The target was an Ig-like domain-containing protein from Pseudogymnoascus.

Target sequence: MLFTPIKVAIAMYAIGTTATVVTCFAKDGHAGAVTGTYTLTGVYQDAPRCESATWSSTSGANSCVWIKGDSAEKKWSTGTTDYPVNIFSDVGYNSKLKEAAC

Starting nanobody, numbered sequentially: QVQLVESGGGLVQPRGSLRLSCAASGFTSEPNVMSWYRQAPGKEREMVSTIIILSGFTNYSDSVKGRFTISRDNAKNTVYLHMNSLKPEDTAVYYCNAWGPDEQPWGQGTQVTVSS

Folding the sequences together gives this model.
């Protein structure tokens, strides 16, 4: 299908340029094995076993990493250096990630 | 096809040093993360060190902090593990791992043996 890969790439750019890549760790405090890396879009994506995270971002100041789980939804500035150290405590299980306006 | 090739393992005396290399090839874009893991006989594979490529963030297991250093050659897709003050407890097969956009390959491993 000639347009299937192009449509996926266009959808990734539809919310504006996403410049944030999140790395998830198996333990609190950014410790343990890496459990995933995620190039963020404007749509929530599953991030299983993400107990803590850090990220690289070139997004502007009015952009946030949003994290949602079973218990809560919280946001962090993409420019923060105070990365979430205990995502289970922050939002519960089954965390999902996106980038969006603060 | 994406490949990771480790090299630099060998037999070394306690308190000695060794440099491991992990050469990455076949990625369509630069990996997001590269890591070193190790597995001793009868034990589960454990994380040793991780580098996040774009930010330069590094992390180490508690057992190797202050003794091992992960680094990257800016001109190559090669990551190093500089191992100093080696102990018999560091004896293991060391594996390189990467997290790229579409794949999370593992190398075949390189044996490090620290003799007492």
């Amino acid at each position: 299908m000639l347009f299937t890969p192009i449509k996926v790439a266009i959808a990734m750019y539809a919310i504006g340029t996403t410049a944030t890549v999140v790395t998830c760790f198996a333990k609190d405090g950014h410790a343990g094995a890496v459990t995933g890396t995620y190039t963020l879009t404007g749509v929530y994506q599953d991030a299983p076993r993400c107990e803590s995270a850090t990220w690289s971002s070139t997004s502007g100041a009015n952009s946030c990493v949003w994290i949602k789980g079973d218990s809560a939804e919280k946001k962090w500035s993409t420019g923060t250096t105070d990365y979430p150290v205990n995502i289970f405590s922050d939002v519960g299980y089954n965390s999902k990630l996106k980038e969006a306006a603060c | 096809q994406v490949q990771l090739v480790e090299s630099g393992g060998g037999l070394v005396q306690p308190r000695g040093s060794l440099r491991l290399s992990c050469a990455a090839s076949g990625f369509t874009s630069e990996p997001n993360v590269m890591s070193w893991y190790r597995q001793a006989p009868g034990k589960e594979r454990e994380m040793v060190s991780t580098i996040i490529i774009l930010s330069g963030f590094t992390n180490y297991s508690d057992s190797v902090k202050g003794r091992f250093t992960i680094s990257r050659d800016n001109a190559k897709n090669t990551v190093y593990l500089h191992m100093n003050s080696l102990k018999p407890e560091d004896t293991a097969v060391y594996y390189c791992n990467a997290w790229g956009p579409d794949e999370q390959p593992w190398g075949q491993g390189t044996q490090v043996t620290v003799s007492s």

All structures and effects on binding were computed, not measured.

The first variant made two replacements in the binder, S35→M/N59→F. S35 in CDR1 had grazed target V34, and N59 in CDR2 had hydrogen-bonded to the backbone of target H30. The predicted outcome for binding was a large decline, and the starting nanobody remained the working design. The variant could not be placed reliably on the target. Phenylalanine cannot make that hydrogen bond, though added bulk at either site may also have mattered.

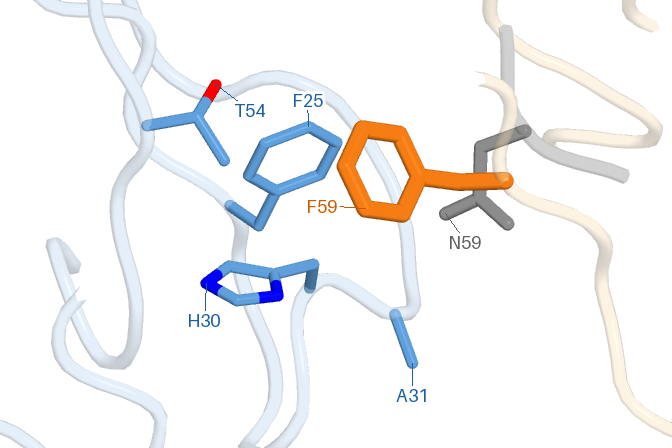
N59→F near target F25, H30, A31 and T54, with the old side chain gray, the new one orange and target residues blue. The close-ups each come from a single predicted structure, whose polar contacts are dashed; only those that persist from model to model count as bonds in the text.

N32→I/W99→F altered CDR1 and CDR3. N32 had touched target V21 and hydrogen-bonded to T37, while W99 lay along the target from V34 to T37. The prediction: a far worse binder, which was set aside. No dependable complex emerged, perhaps because a polar contact and part of a broad ring were removed together.

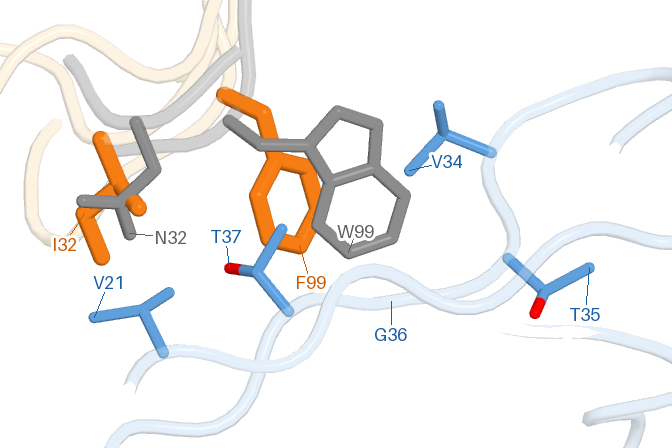
N32→I/W99→F beside target V21, V34, T35, G36 and T37.

L54→F/N59→S replaced a CDR2 leucine that brushed target S56 and the asparagine bonded to target H30. In this variant, predicted recognition of the target was better, and it became the working design. S59 kept the backbone hydrogen bond and also rested against H30, while F54 only brushed S56. Binder M47 gained contact with target A31, and binder F57 with H30. The shorter serine may have let the surfaces settle closer, although neither replacement was tested alone.

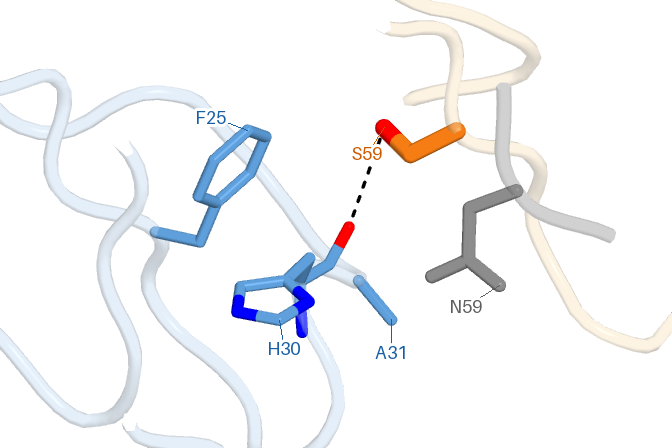
N59→S beside target F25, H30 and A31.

Two replacements were made in CDR1, E30→Y/N32→Y. E30 had no lasting contact, whereas N32 met target V21 and hydrogen-bonded to T37. The computed outcome for binding was an improvement, and both were carried forward. The binder shifted, with Y32 lying against V21 and T37, Y30 grazing target I6, and F54 settling onto target S56. Aromatic packing across the target's strands plausibly made up for the lost hydrogen bond.

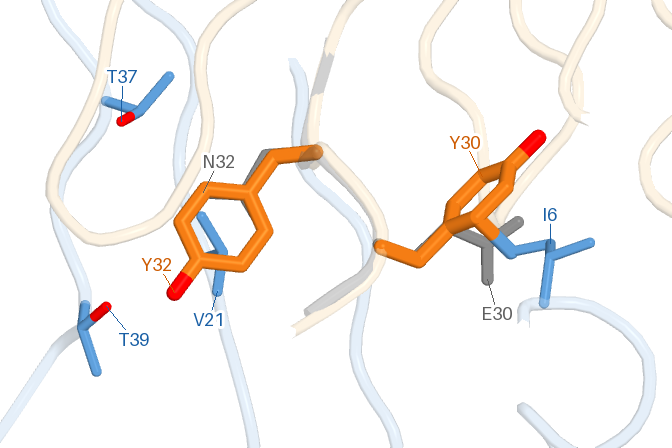
E30→Y/N32→Y near target I6, V21, T37 and T39, with the old binder laid onto the new pose.

S35→N/F57→L changed the serine at the edge of target V34 and a CDR2 ring seated against target H30, T54 and Y83. The modelled result: a much worse binder, so neither replacement was kept. The binding position was uncertain, but leucine may have lacked the flat face needed to span that patch.

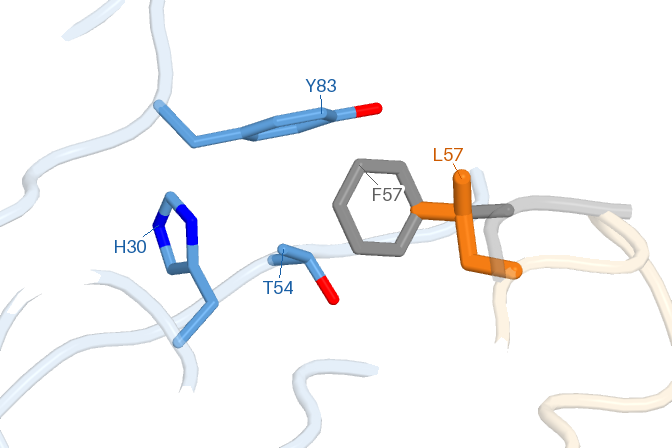
F57→L beside target H30, T54 and Y83.

Y32→H/S55→A replaced the tyrosine on target V21 and T37 and a CDR2 serine lightly touching target W55 and S56. Predicted recognition was far poorer, and the working design stood. H32 reached V21 but not T37. A55 pressed against S56, but binder F54 lost that contact and binder I52 lost target T54, suggesting that both loops had loosened.

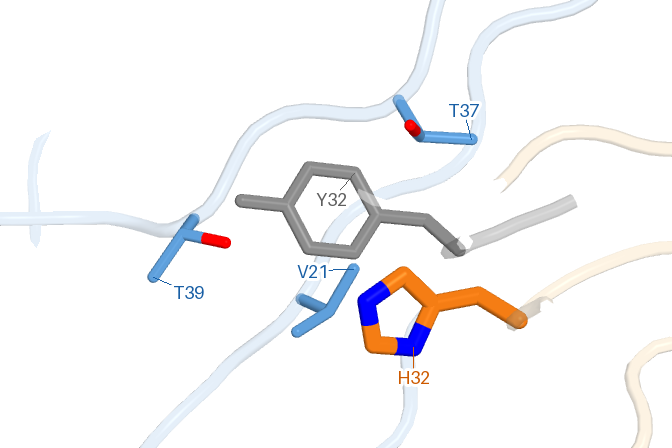
Y32→H beside target V21, T37 and T39.

The binder next received F57→Y/W99→G, at the rings covering target H30, T54 and Y83 and the target's V34 to T37 stretch, respectively. The expected outcome for binding was a steep decline, and the pair was dropped. No trustworthy placement was found. Removing the entire tryptophan side chain was a likely cause, leaving the effect of the added hydroxyl at 57 unresolved.

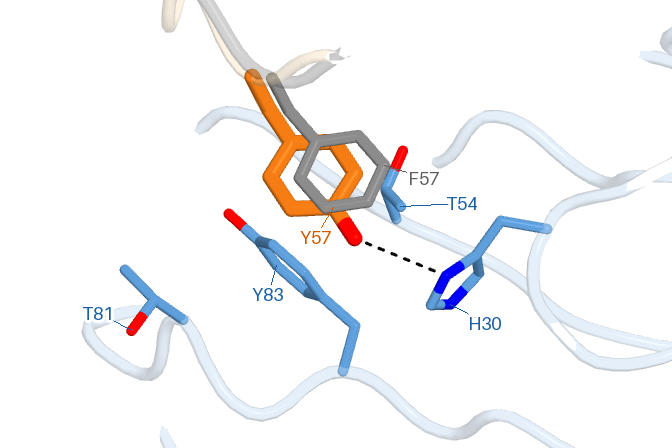
F57→Y beside target H30, T54, T81 and Y83.

F54→G/W99→F changed that same tryptophan along with F54, which by then contacted target Y13, S56 and T58. The prediction: a far worse binder, not retained. F99 held target V34, G36 and T37 but missed T35, while the backbones of binder G54 and S55 hydrogen-bonded to S56. Those bonds apparently did not repay the lost aromatic surface.

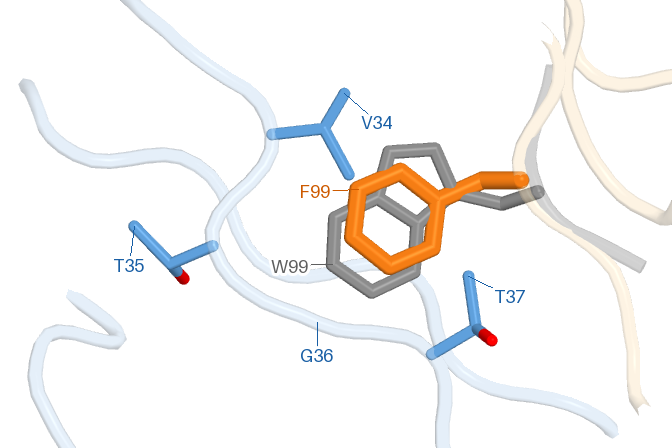
W99→F along target V34, T35, G36 and T37.

F57→R/W99→F put a charged chain in place of the ring on target H30, T54 and Y83, and a smaller ring along target V34 to T37. Modelled recognition was much poorer, leaving the working design unchanged. The complex was poorly defined. Partly burying arginine may have added to the cost of shrinking W99.

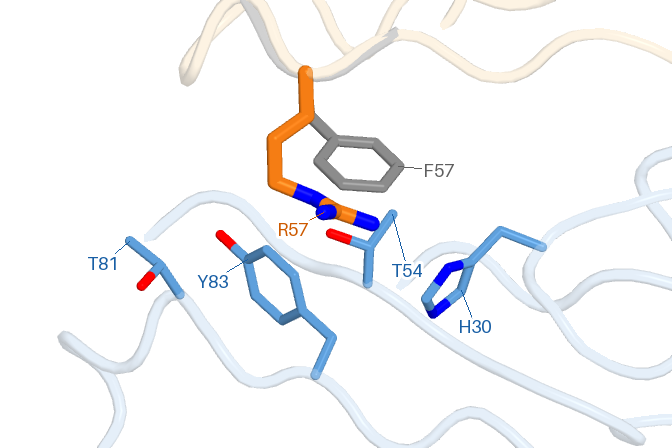
F57→R near target H30, T54, T81 and Y83, with the variant laid onto the earlier design's pose.

With Y30→E/F57→S, the tyrosine skimming target I6 reverted to glutamate, and the ring against target H30, T54 and Y83 became serine. The predicted outcome for binding was a large decline, and both were discarded. There was no reliable structure to inspect, but serine was probably too small to fill the ring's space.

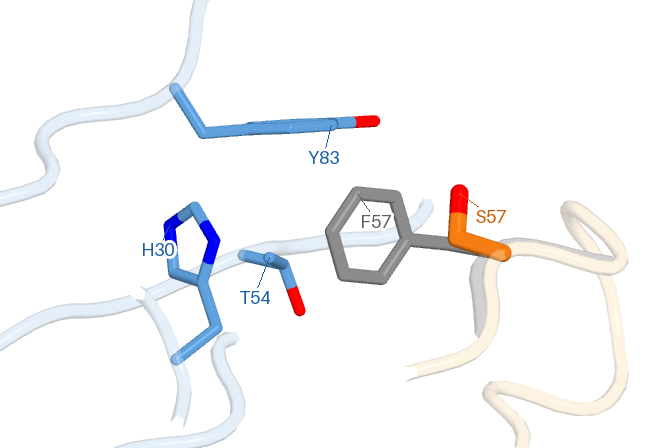
F57→S beside target H30, T54 and Y83.

Y30→F/Y32→T replaced the CDR1 tyrosines, the first just reaching target I6 and the second lying on target V21 and T37. The computed result: a much worse binder, which was not adopted. The binder moved, F30 made no persistent contact, and T32 only grazed T37. Threonine seemed too short to cover the strands as tyrosine had.

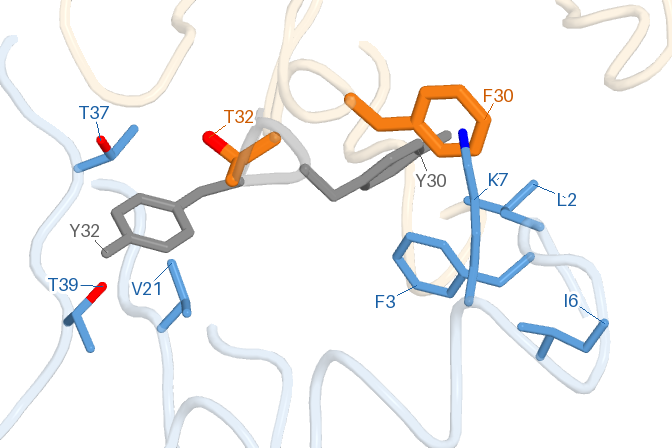
Y30→F/Y32→T near target L2, F3, I6, K7, V21, T37 and T39.

Y30→F/F57→H again changed the tyrosine near target I6, together with the ring spanning target H30, T54 and Y83. In this variant, predicted recognition was far poorer, and the working design stayed. F30 had no stable partner, H57 retained only Y83, and binder I52 lost target T54. A smaller, more polar ring apparently could not bridge the patch.

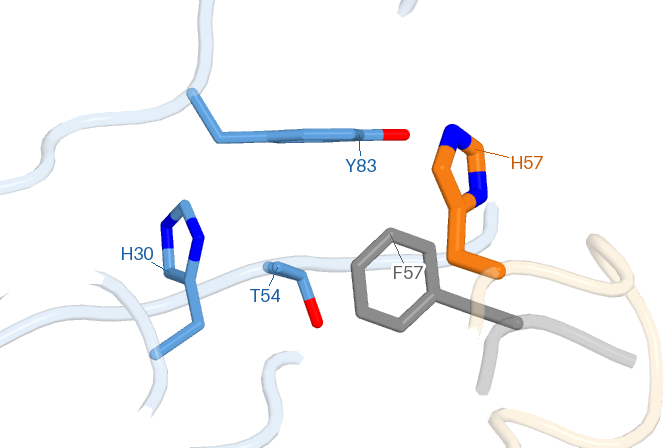
F57→H beside target H30, T54 and Y83.

Another pair of replacements was S29→M/T50→L. S29 in CDR1 had no consistent contact, while T50 in CDR2 sat against target F25. The modelled outcome for binding was a sharp decline, and neither was kept. The variant found no convincing position, possibly because leucine crowded F25.

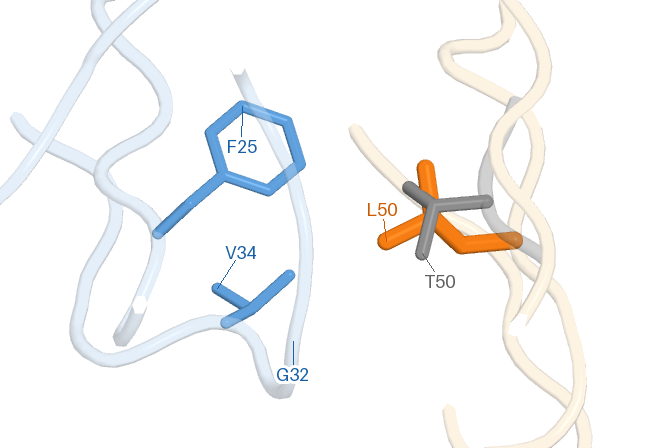
T50→L beside target F25, G32 and V34.

F54→A/F57→M removed both CDR2 phenylalanines, the first from target Y13, S56 and T58 and the second from target H30, T54 and Y83. The prediction: a far worse binder, which was passed over. A54 merely brushed S56, and M57 kept H30 and T54 without reaching Y83. Reduced packing at either site could have explained the result.

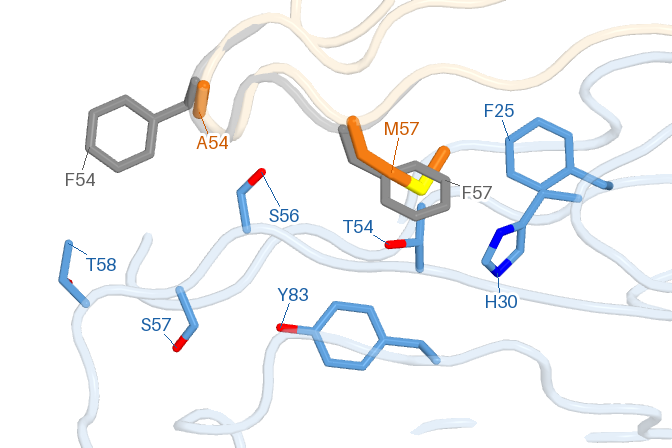
F54→A/F57→M near target F25, H30, T54, S56, S57, T58 and Y83.

Y30→L/S59→T replaced the tyrosine grazing target I6 and the serine that touched and hydrogen-bonded to target H30. Computed recognition was better, and this variant became the working design. T59 preserved both interactions with H30 and also met target F25, while L30 made no lasting contact. Binder S55 took over from F54 against target S56. Threonine's extra methyl probably added packing while its hydroxyl kept the bond, though a contribution from L30 could not be excluded.

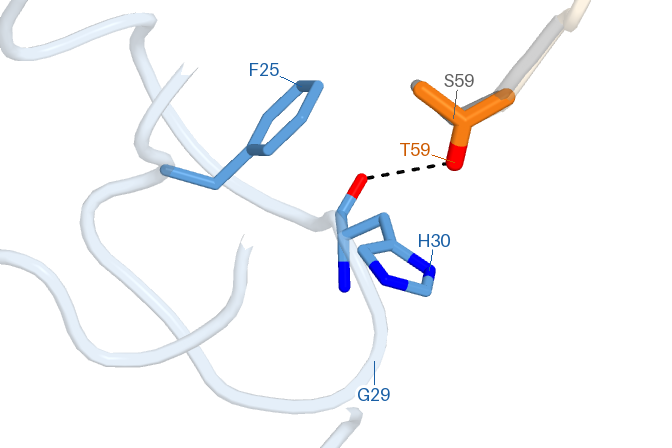
S59→T beside target F25, G29 and H30.

Larger side chains were introduced with Y32→W/T50→M, where Y32 had rested on target V21 and T50 on target F25. The predicted outcome for binding was a large decline, so the working design was retained. No secure placement was obtained. Crowding at 50 would fit the earlier leucine variant too, but tryptophan might also have been too wide at 32.

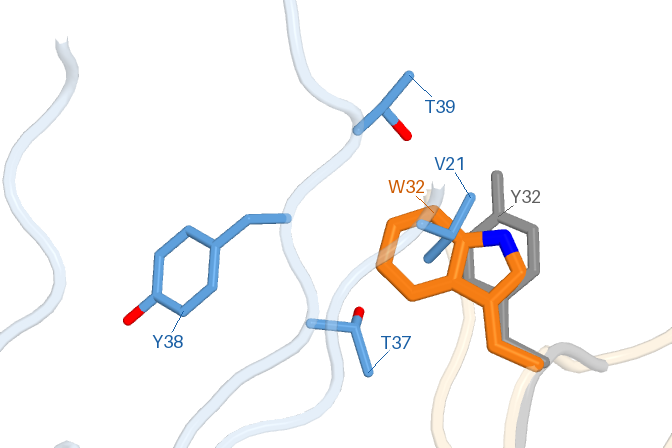
Y32→W near target V21, T37, Y38 and T39, with the variant laid onto the earlier design's pose.

F57→R/G100→Y changed the ring on target H30, T54 and Y83 and a CDR3 glycine in slight contact with target T37. The expected result: a much worse binder, not carried forward. The complex was too uncertain for contacts to explain why. Charge at 57 and bulk beside binder W99 were both plausible causes.

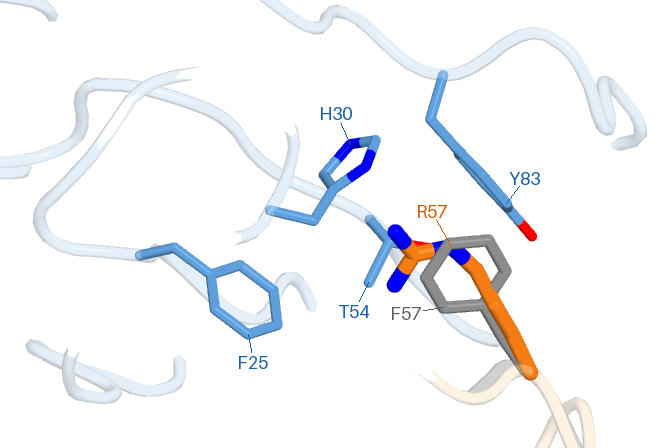
F57→R near target F25, H30, T54 and Y83, with the variant laid onto the earlier design's pose.

The best design overall carried E30→L/N32→Y/L54→F/N59→T relative to the start. It was predicted to bind far better than the starting nanobody, through a confidently modelled interface.

Final sequence: QVQLVESGGGLVQPRGSLRLSCAASGFTSLPYVMSWYRQAPGKEREMVSTIIIFSGFTTYSDSVKGRFTISRDNAKNTVYLHMNSLKPEDTAVYYCNAWGPDEQPWGQGTQVTVSS

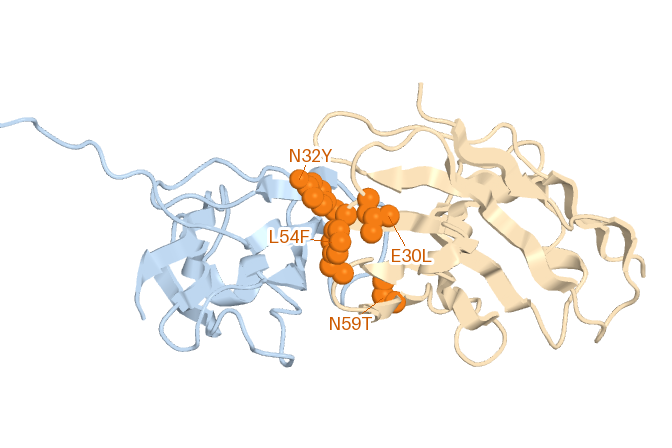
The whole final complex, with the target pale blue, the binder pale orange and side chains that differ from the start as orange spheres.

The predictions favored a binder with broad aromatic side chains at three sites: F57 against target H30, T54 and Y83, W99 along target V34 to T37, and Y32 on target V21. At 59 they favored a small hydroxyl-bearing residue bonded to the target's H30 backbone, with threonine also reaching target F25 alongside binder T50. Binder V33 and I52 on target T23, and framework Y37 and M47 on the target's A31 to V34 loop, also carried the interface but were never varied. Binder S55 met target S56, whereas positions 30 and 54 made no firm contact in the final model.

Because replacements came in pairs, these individual preferences remained inferences. Still, every variant that replaced F57 or W99, enlarged S35 or T50, or exchanged Y32 for histidine, threonine or tryptophan was predicted to bind far worse. The models favored avoiding those changes, keeping the aromatic contacts whole and using compact side chains around target F25 and the H30 backbone.